The target is chemosensory protein 2 from Tetrastichinae.

Target sequence: MKVILFVFLAFYAVAAEQLYSDQYDYVDVSKILSDDALREEYYNCYMGTSPCLTADAQYFKEILPEAALTKCVKCTDKQKDNFQKIATWFTKNQPEKWDAYTKKAVEIYNQSQKAPE

Starting nanobody, numbered sequentially rather than by an antibody scheme: QVQLVESGGGLVQPGGSLRLSCAASGFTFSDNRMSWVRQAPGEGFEWVSSISVRGSKGDGDSAKGRFTTSRDDAKNTLYLQMSNLQPEDTGVYYCATFDVDPEGGPGFSWGQGTQVTVSS

Modelled complex:
């Protein structure tokens, strides 16, 4: 009777009702990752240390913490591919920034589990 | 496929020490960053520490100064040495790795956890 807060992981196969919106699935994540200035702009937006300058950045800032904690169960196929590219790139090239982001994602996810919206 | 099994928890008095272990299988342990996360009763998850592929510690909670994370790639095992434990350290401790397996989708894989209880 443990790990109740991973109930989303235990039940996600049953409650897979709606995927995240695909409206920003056109964004080229590989291009963002290859451009140092643009990559840092997105990273700082996701960390909350700078404003998000584009609608796609704001949208993904909002859903990625849940996606990370739920094995992307609500992700479109394109979003799964993009998140995998992001995780792979940072794990290999900037592991300390990856650690910082995953810590932030856990914090954001915890906040979303508190009061009702 | 990813399997993580935590052990070494128990009941300890304030000021005591514990060493947690996490046995890993179903993936190439030496190629993966590993992390410790904990959850107190009725609360959310709290990040404890991480350790890189080459043994560099990430943004672990050095502010506490009481916990040391290490890994033994030959044994596929992650360790957490905890000292000077206090009641607020009570909770379930999990090891975790970010799984990029395309079949299941990207995200954290977790073990079942090991209970640590610090009781005066």
């Amino acid at each position: 009777m443990k790990v109740i807060l991973f109930v989303f992981l235990a039940f996600y196969a049953v409650a897979a009702e709606q995927l995240y919106s695909d409206q920003y699935d056109y964004v080229d994540v590989s291009k963002i990752l290859s451009d140092d200035a643009l990559r840092e702009e997105y990273y700082n937006c996701y960390m909350g240390t700078s404003p998000c300058l584009t609608a796609d950045a704001q949208y993904f800032k909002e859903i990625l913490p849940e996606a990370a904690l739920t094995k992307c169960v609500k992700c479109t196929d394109k979003q799964k591919d993009n998140f995998q590219k992001i995780a792979t790139w940072f794990t290999k090239n900037q592991p300390e920034k990856w650690d910082a982001y995953t810590k932030k994602a856990v914090e954001i996810y915890n906040q979303s589990q508190k009061a009702p919206e | 496929q990813v399997q993580l099994v935590e052990s070494g928890g128990g009941l300890v008095q304030p000021g005591g020490s514990l060493r947690l272990s996490c046995a890993a299988s179903g993936f190439t342990f030496s190629d993966n960053r590993m992390s410790w996360v904990r959850q107190a009763p009725g609360e959310g998850f709290e990040w404890v520490s991480s350790i890189s592929v080459r043994g560099s510690k990430g943004d672990g909670d050095s502010a506490k100064g009481r916990f040391t994370t290490s890994r033994d790639d030959a044994k596929n095992t992650l360790y957490l040495q905890m000292s000077n434990l206090q009641p607020e350290d009570t909770g379930v401790y999990y090891c975790a790795t970010f799984d990029v397996d395309p079949e299941g989708g990207p995200g954290f894989s977790w073990g079942q956890g090991t209970q640590v209880t610090v009781s005066s």

All structures and binding outcomes here come from prediction, not measurement.

## Variant 1

Problem: Are F29→I and R33→F in the binder's CDR1, with V100→I and G104→S in CDR3, a predicted gain or loss for binding?

Solution: Seemingly neither. F33 still lies against target D99 but cannot keep arginine's salt bridge, while S104 gains a hydrogen bond to target K71. I100 loses valine's backbone hydrogen bond to target Q84, and position 29 stays out of contact. Gains and losses may cancel, and the starting sequence remains the working design.

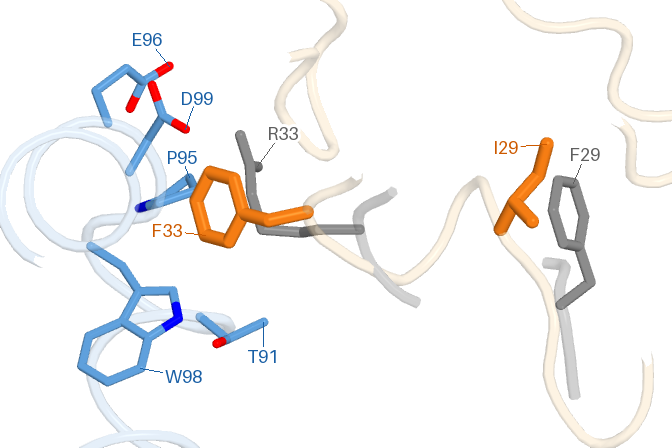
R33→F and F29→I near target P95, W98 and D99, with old side chains gray, new ones orange and target residues blue. Each close-up shows one of several predicted models, with close polar atoms joined by dashes; the discussion ignores those that don't recur across predictions.

## Variant 2

Problem: Would S109→D in CDR3 bind more weakly or more strongly than the working design?

Solution: Probably neither; the predictions are roughly equal. D109 forms a salt bridge with target K71, which serine only grazed, but binder D99 loses its own bridge to that lysine. One acid apparently replaces the other, and S109 stays.

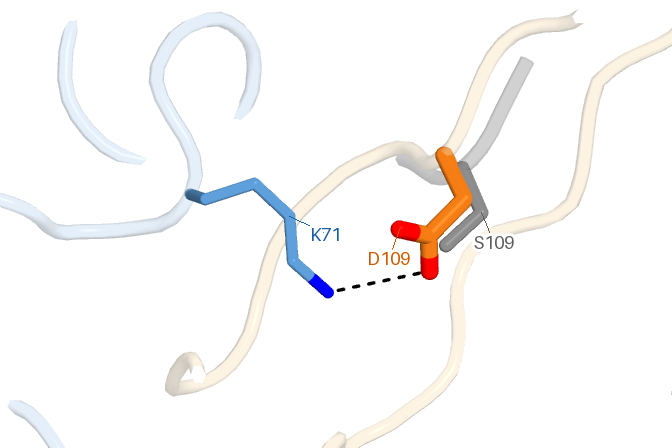
S109→D beside target K71.

## Variant 3

Problem: Is D101→S in CDR3 better, worse or the same for binding?

Solution: Better, as modelled. The aspartate had no steady contact, whereas S101 makes a backbone hydrogen bond to Q84 on a target helix. Since that bond needs no particular side chain, the benefit may come from shedding an unpaired charge or letting the loop settle. This becomes the working design.

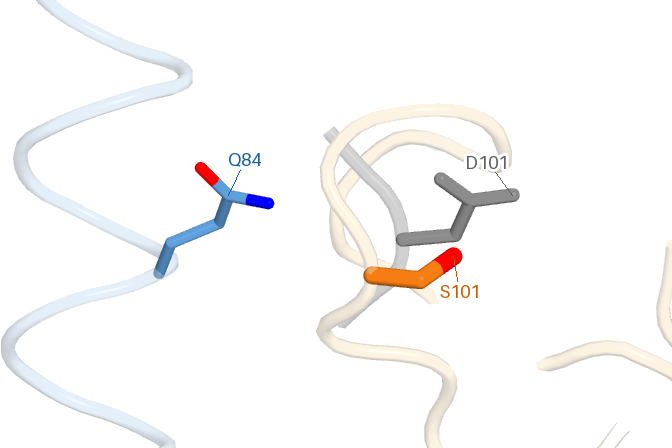
D101→S beside target Q84.

## Variant 4

Problem: Does D99→G in the binder's CDR3 bind more tightly than the working design?

Solution: No, far less tightly by prediction. Glycine removes the salt bridge to target K71, and no reliable complex emerges. Unlike in variant 2, no replacement acid is supplied, which suggests that the lysine needs a partner, although glycine may also loosen the loop. Binder D99 stays.

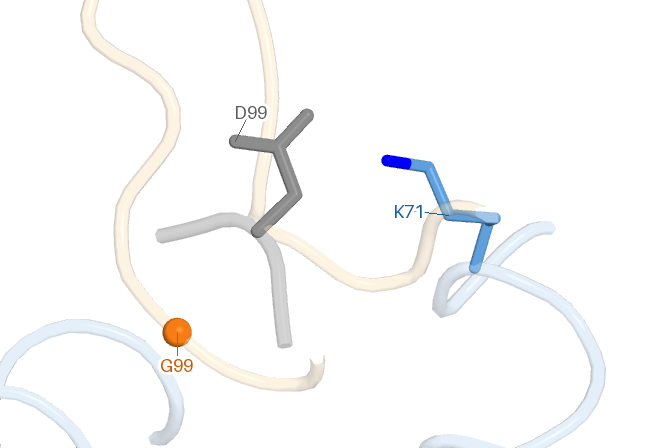
D99→G beside target K71, with the variant laid onto the earlier design's pose.

## Variant 5

Problem: Characterise the binding outcome of G104→S in CDR3.

Solution: Predicted binding is essentially unchanged. Serine hydrogen-bonds to target K71, as glycine's backbone already did. Binder S101 and P106 lose their contacts with target Q84 at no evident net cost, so the S101 bond alone may not explain variant 3. The mutation is left out.

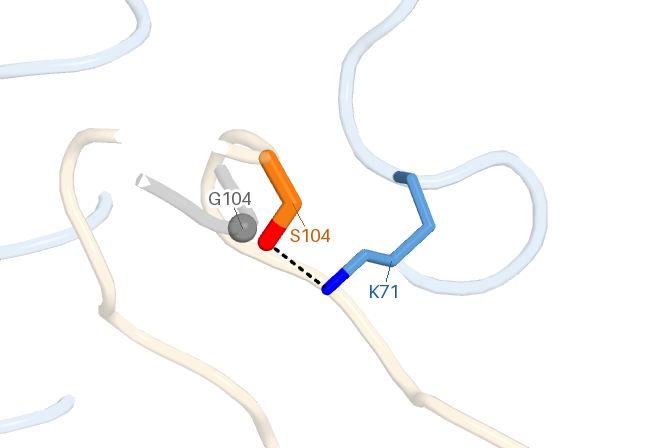
G104→S beside target K71.

## Variant 6

Problem: Judge R33→L in CDR1 with F98→L and G107→D in CDR3: does binding drop?

Solution: Yes, it is predicted to drop sharply, with no dependable placement of the binder. F98 had nestled among target A68, F83, A87 and W98, a hydrophobic patch that leucine may fill poorly. L33 also cannot bridge to target D99, and D107 adds charge near target A68 and K71. The effects cannot be separated, and none of the mutations is kept.

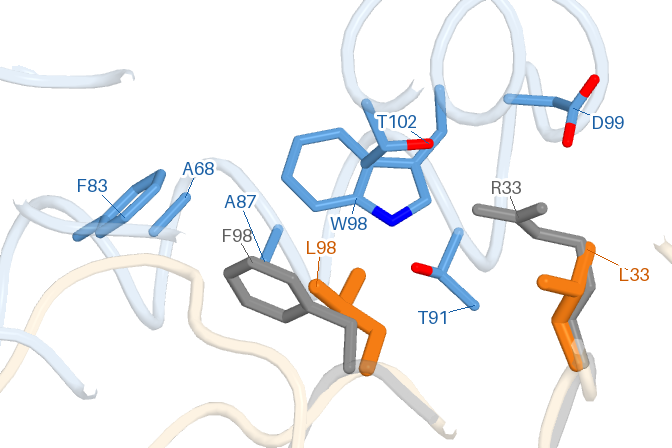
F98→L and R33→L near target A68, F83, W98 and D99.

## Variant 7

Problem: Are S50→V in CDR2, with F98→V, D99→E and P106→I in CDR3, a gain or a loss?

Solution: Seemingly a large loss, with no trustworthy complex predicted. V50 lacks the hydroxyl that bonded to target D99, V98 is much smaller than phenylalanine, and E99 lengthens the acid serving target K71. Isoleucine replaces a rigid proline that lay against target C72, K80, F83 and Q84 and paired backbones with C72. Any of these could be responsible, and all are discarded.

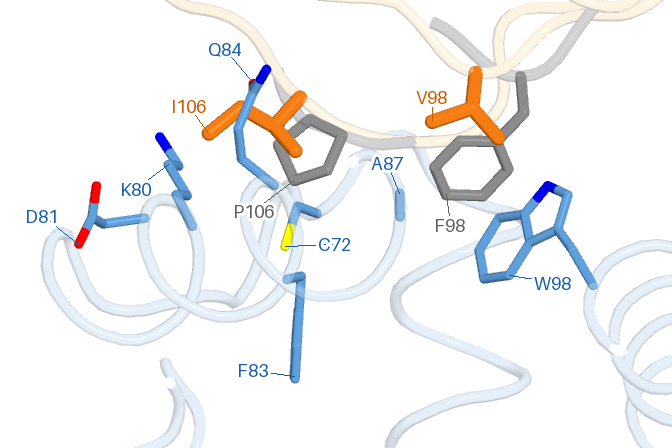
P106→I and F98→V near target C72, K80, F83 and W98.

## Variant 8

Problem: Would F98→L, S101→H, P106→E and S109→D, all in CDR3, bind more weakly or more strongly?

Solution: Much more weakly, most likely; the prediction finds no convincing fit. The F98 ring is gone again, and glutamate brings charge to where proline covered target F83. H101 adds bulk by target Q84, and D109 replaces a serine hydrogen-bonded to target K71. S109→D was harmless alone, so suspicion falls on the others. The working design stands.

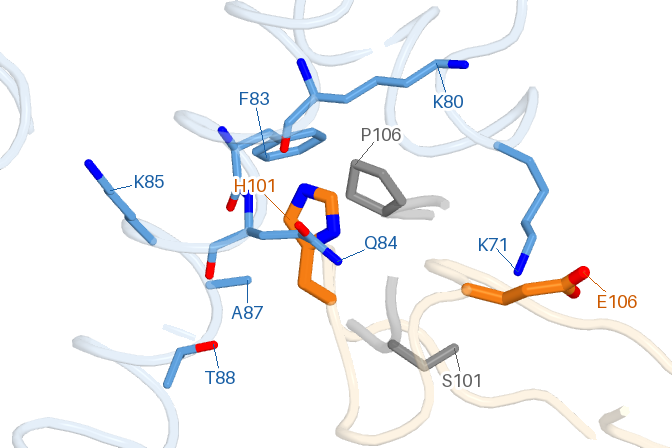
P106→E and S101→H near target K80, F83 and Q84, with the variant laid onto the earlier design's pose.

## Variant 9

Problem: Is R33→L in CDR1, with D59→K in CDR2 and F98→L and P102→A in CDR3, better, worse or the same?

Solution: Far worse in the prediction, which gives no reliable pose. Binder D59 and P102 had only glancing contacts, though K59 could repel target K103. The leucines remove the salt bridge to target D99 and the ring against target F83 and W98. Every variant lacking F98 has fared this way, which implicates it without isolating it. Nothing is kept.

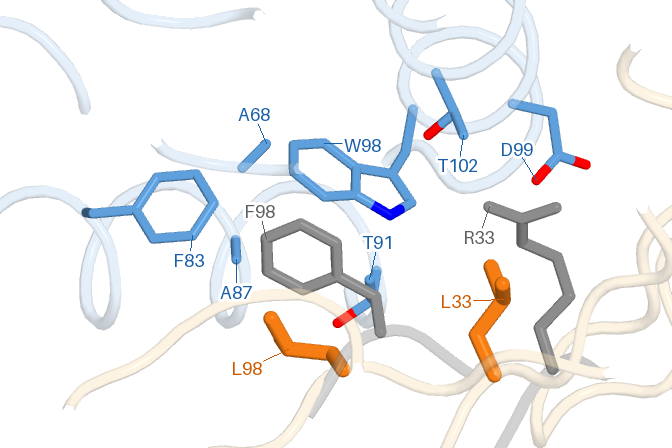
F98→L and R33→L near target F83, A87, W98 and D99.

## Variant 10

Problem: Does G104→E in CDR3 bind more tightly than the working design?

Solution: No, about as tightly, as computed. Glutamate only brushes target K71, forming no salt bridge to replace glycine's backbone hydrogen bond. Binder S101 and P106 again let go of target Q84. Position 104 appears tolerant, and glycine stays.

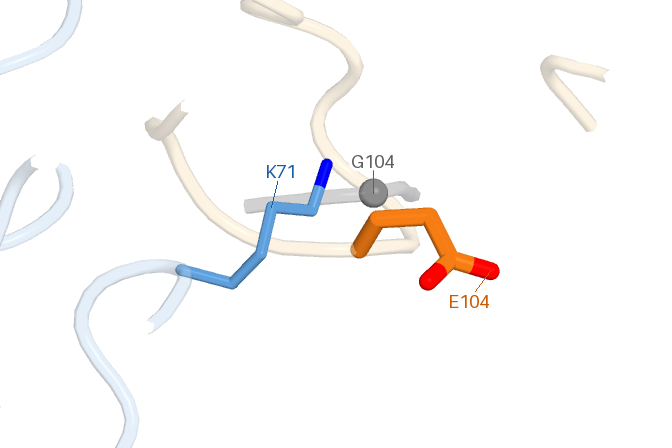
G104→E beside target K71.

## Variant 11

Problem: Characterise the binding outcome of G105→S in CDR3.

Solution: Modelled binding is about unchanged. Where glycine hardly met target K71, serine rests against it and makes a backbone hydrogen bond. Binder P106 loses contact with target Q84, perhaps offsetting this. The mutation is not adopted.

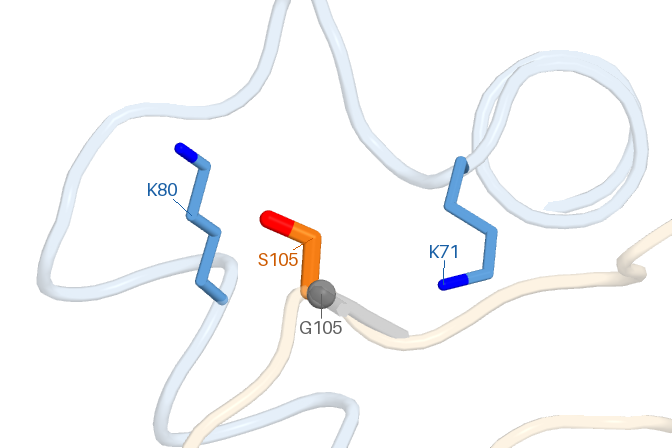
G105→S near target K71 and K80.

## Variant 12

Problem: Judge R33→S in CDR1, S52→N in CDR2 and V100→I in CDR3: does binding drop?

Solution: No, it is predicted to climb. S33 trades arginine's salt bridge for a hydrogen bond to target D99, while binder S50 loses its bond there. N52 reaches target P95 and hydrogen-bonds to E96, where serine had no steady contact. Binder V53 and R54 also settle on target P95, with R54 bonding to the backbone of target N93. I100 keeps the backbone bond to target Q84 and now leans on it too.

The shorter residue at 33 may let CDR2 approach this helix, though no mutation is isolated. All three enter the working design.

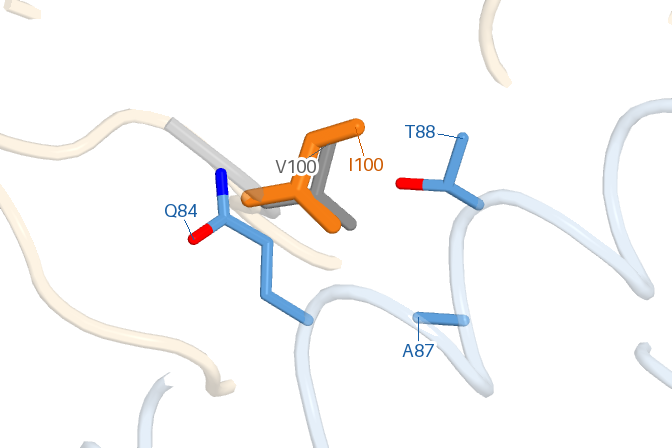
V100→I near target Q84, A87 and T88.

## Variant 13

Problem: Are N32→Q and S33→E in CDR1, N52→S in CDR2 and I100→V in CDR3 a gain or a loss?

Solution: Seemingly a large loss in predicted binding. E33 puts a negative charge beside target D99, probably turning a hydrogen bond into repulsion. S52 leaves target P95 and E96, and binder V53 and R54 lose their hold on that helix. V100 keeps only the backbone bond to target Q84, and Q32 loses a faint touch on target T91. The variant is set aside.

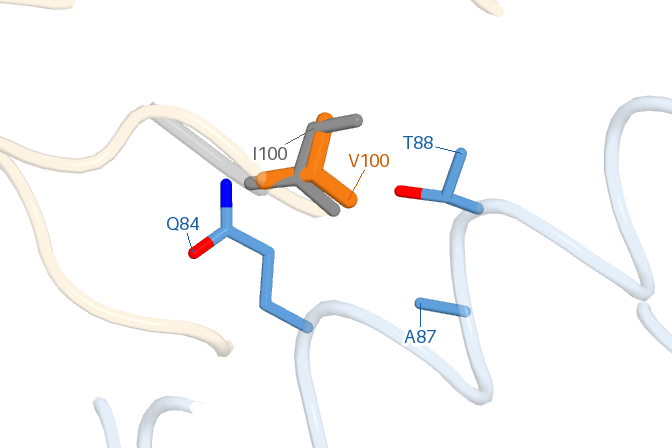
I100→V near target Q84, A87 and T88.

## Variant 14

Problem: Would N32→R in CDR1, N52→T in CDR2, and G104→S and G105→P in CDR3 bind more weakly or more strongly?

Solution: More strongly, most likely, going by the prediction. T52 gives up asparagine's hydrogen bond but fits against target P95, E96 and D99. Binder S50 regains its bond to target D99, S56 meets target E96, and I100 reaches target A87. P105 makes a backbone hydrogen bond to target K71, which glycine only skimmed, and may stiffen the loop. R32 and S104, like their predecessors, scarcely touch target T91 and K71 respectively. The credit cannot be divided, and all four join the working design.

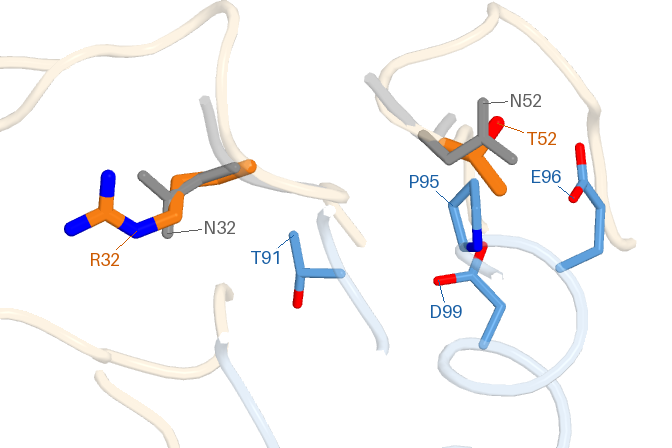
N52→T and N32→R near target T91, P95, E96 and D99.

## Variant 15

Problem: Is S50→H and T52→Q in CDR2, with P102→T in CDR3, better, worse or the same?

Solution: Worse, as modelled. H50 keeps the hydrogen bond to target D99 and presses against it, but Q52 loses threonine's close fit. Binder V53 and R54 leave target P95, and R54 loses a salt bridge to target E96. The larger side chains may hold CDR2 away from the helix. Binder position 102 merely loses a faint contact with target Q84. The working design is unchanged.

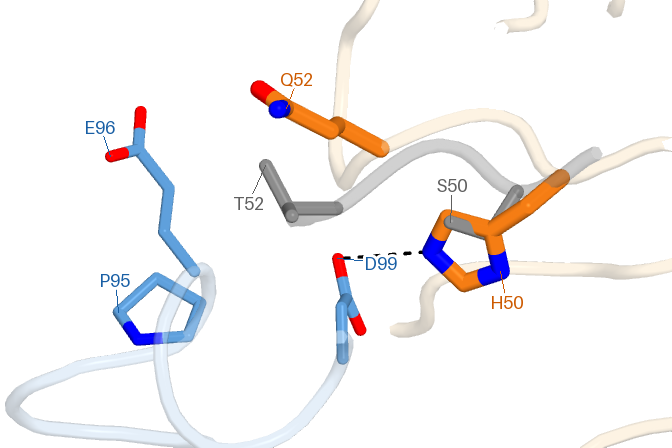
T52→Q and S50→H near target P95, E96 and D99.

## Variant 16

Problem: Does S33→K in CDR1, with I100→V and P105→G in CDR3, bind more tightly?

Solution: No, far less tightly by prediction. K33 forms a salt bridge with target D99 but sits close to the like charge of target K103. Binder S50 loses its bond to target D99, and T52 slips off target P95 and E96. V100 retains target A87 but loses T88 and the Q84 bond, while G105 preserves the backbone bond to target K71. The new salt bridge apparently cannot repay these losses, and the variant is dropped.

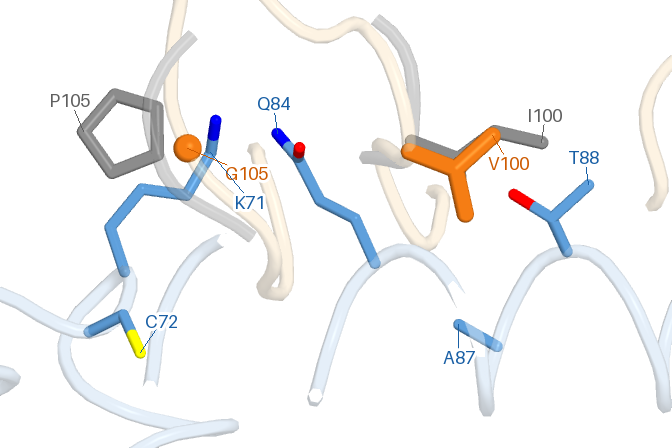
I100→V and P105→G near target K71, Q84, A87 and T88.

## What this target wants

Variant 14 is the best design overall, predicted to bind far better than the start. It carries N32→R, R33→S, S52→T, V100→I, D101→S, G104→S and G105→P.

Final sequence: QVQLVESGGGLVQPGGSLRLSCAASGFTFSDRSMSWVRQAPGEGFEWVSSITVRGSKGDGDSAKGRFTTSRDDAKNTLYLQMSNLQPEDTGVYYCATFDISPESPPGFSWGQGTQVTVSS

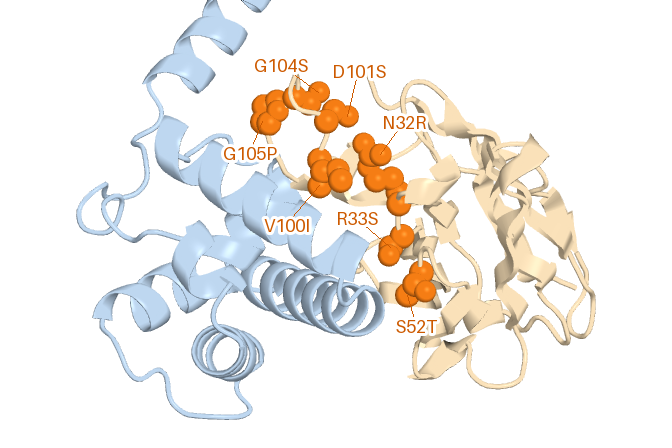
The whole final complex, with the target pale blue, the binder pale orange and side chains that differ from the start as orange spheres.

The predictions favor a hydrophobic CDR3 core: aromatic F98 against target A68, F83, A87 and W98, isoleucine at 100 against target A87 and T88, and proline at 106 against target C72, K80 and F83. Binder F108 and framework W110 cover target L69 throughout, though neither was varied. Target K71 appears to want one acidic partner, supplied by binder D99, and extra acids at 104 or 109 bring no predicted gain.

Along target P95, E96 and D99, the predictions favor small polar residues, with serine at binder 33 and 50 and threonine at 52. These seem to leave room for binder V53, R54 and S56 to engage the helix. Serine is also preferred to aspartate at binder 101.

The predictions argue against removing binder D99, shrinking F98, replacing P106, swapping S33 for glutamate or lysine, and enlarging 50 and 52. Only the first of these was tested alone, so the rest are inferences from combined mutations.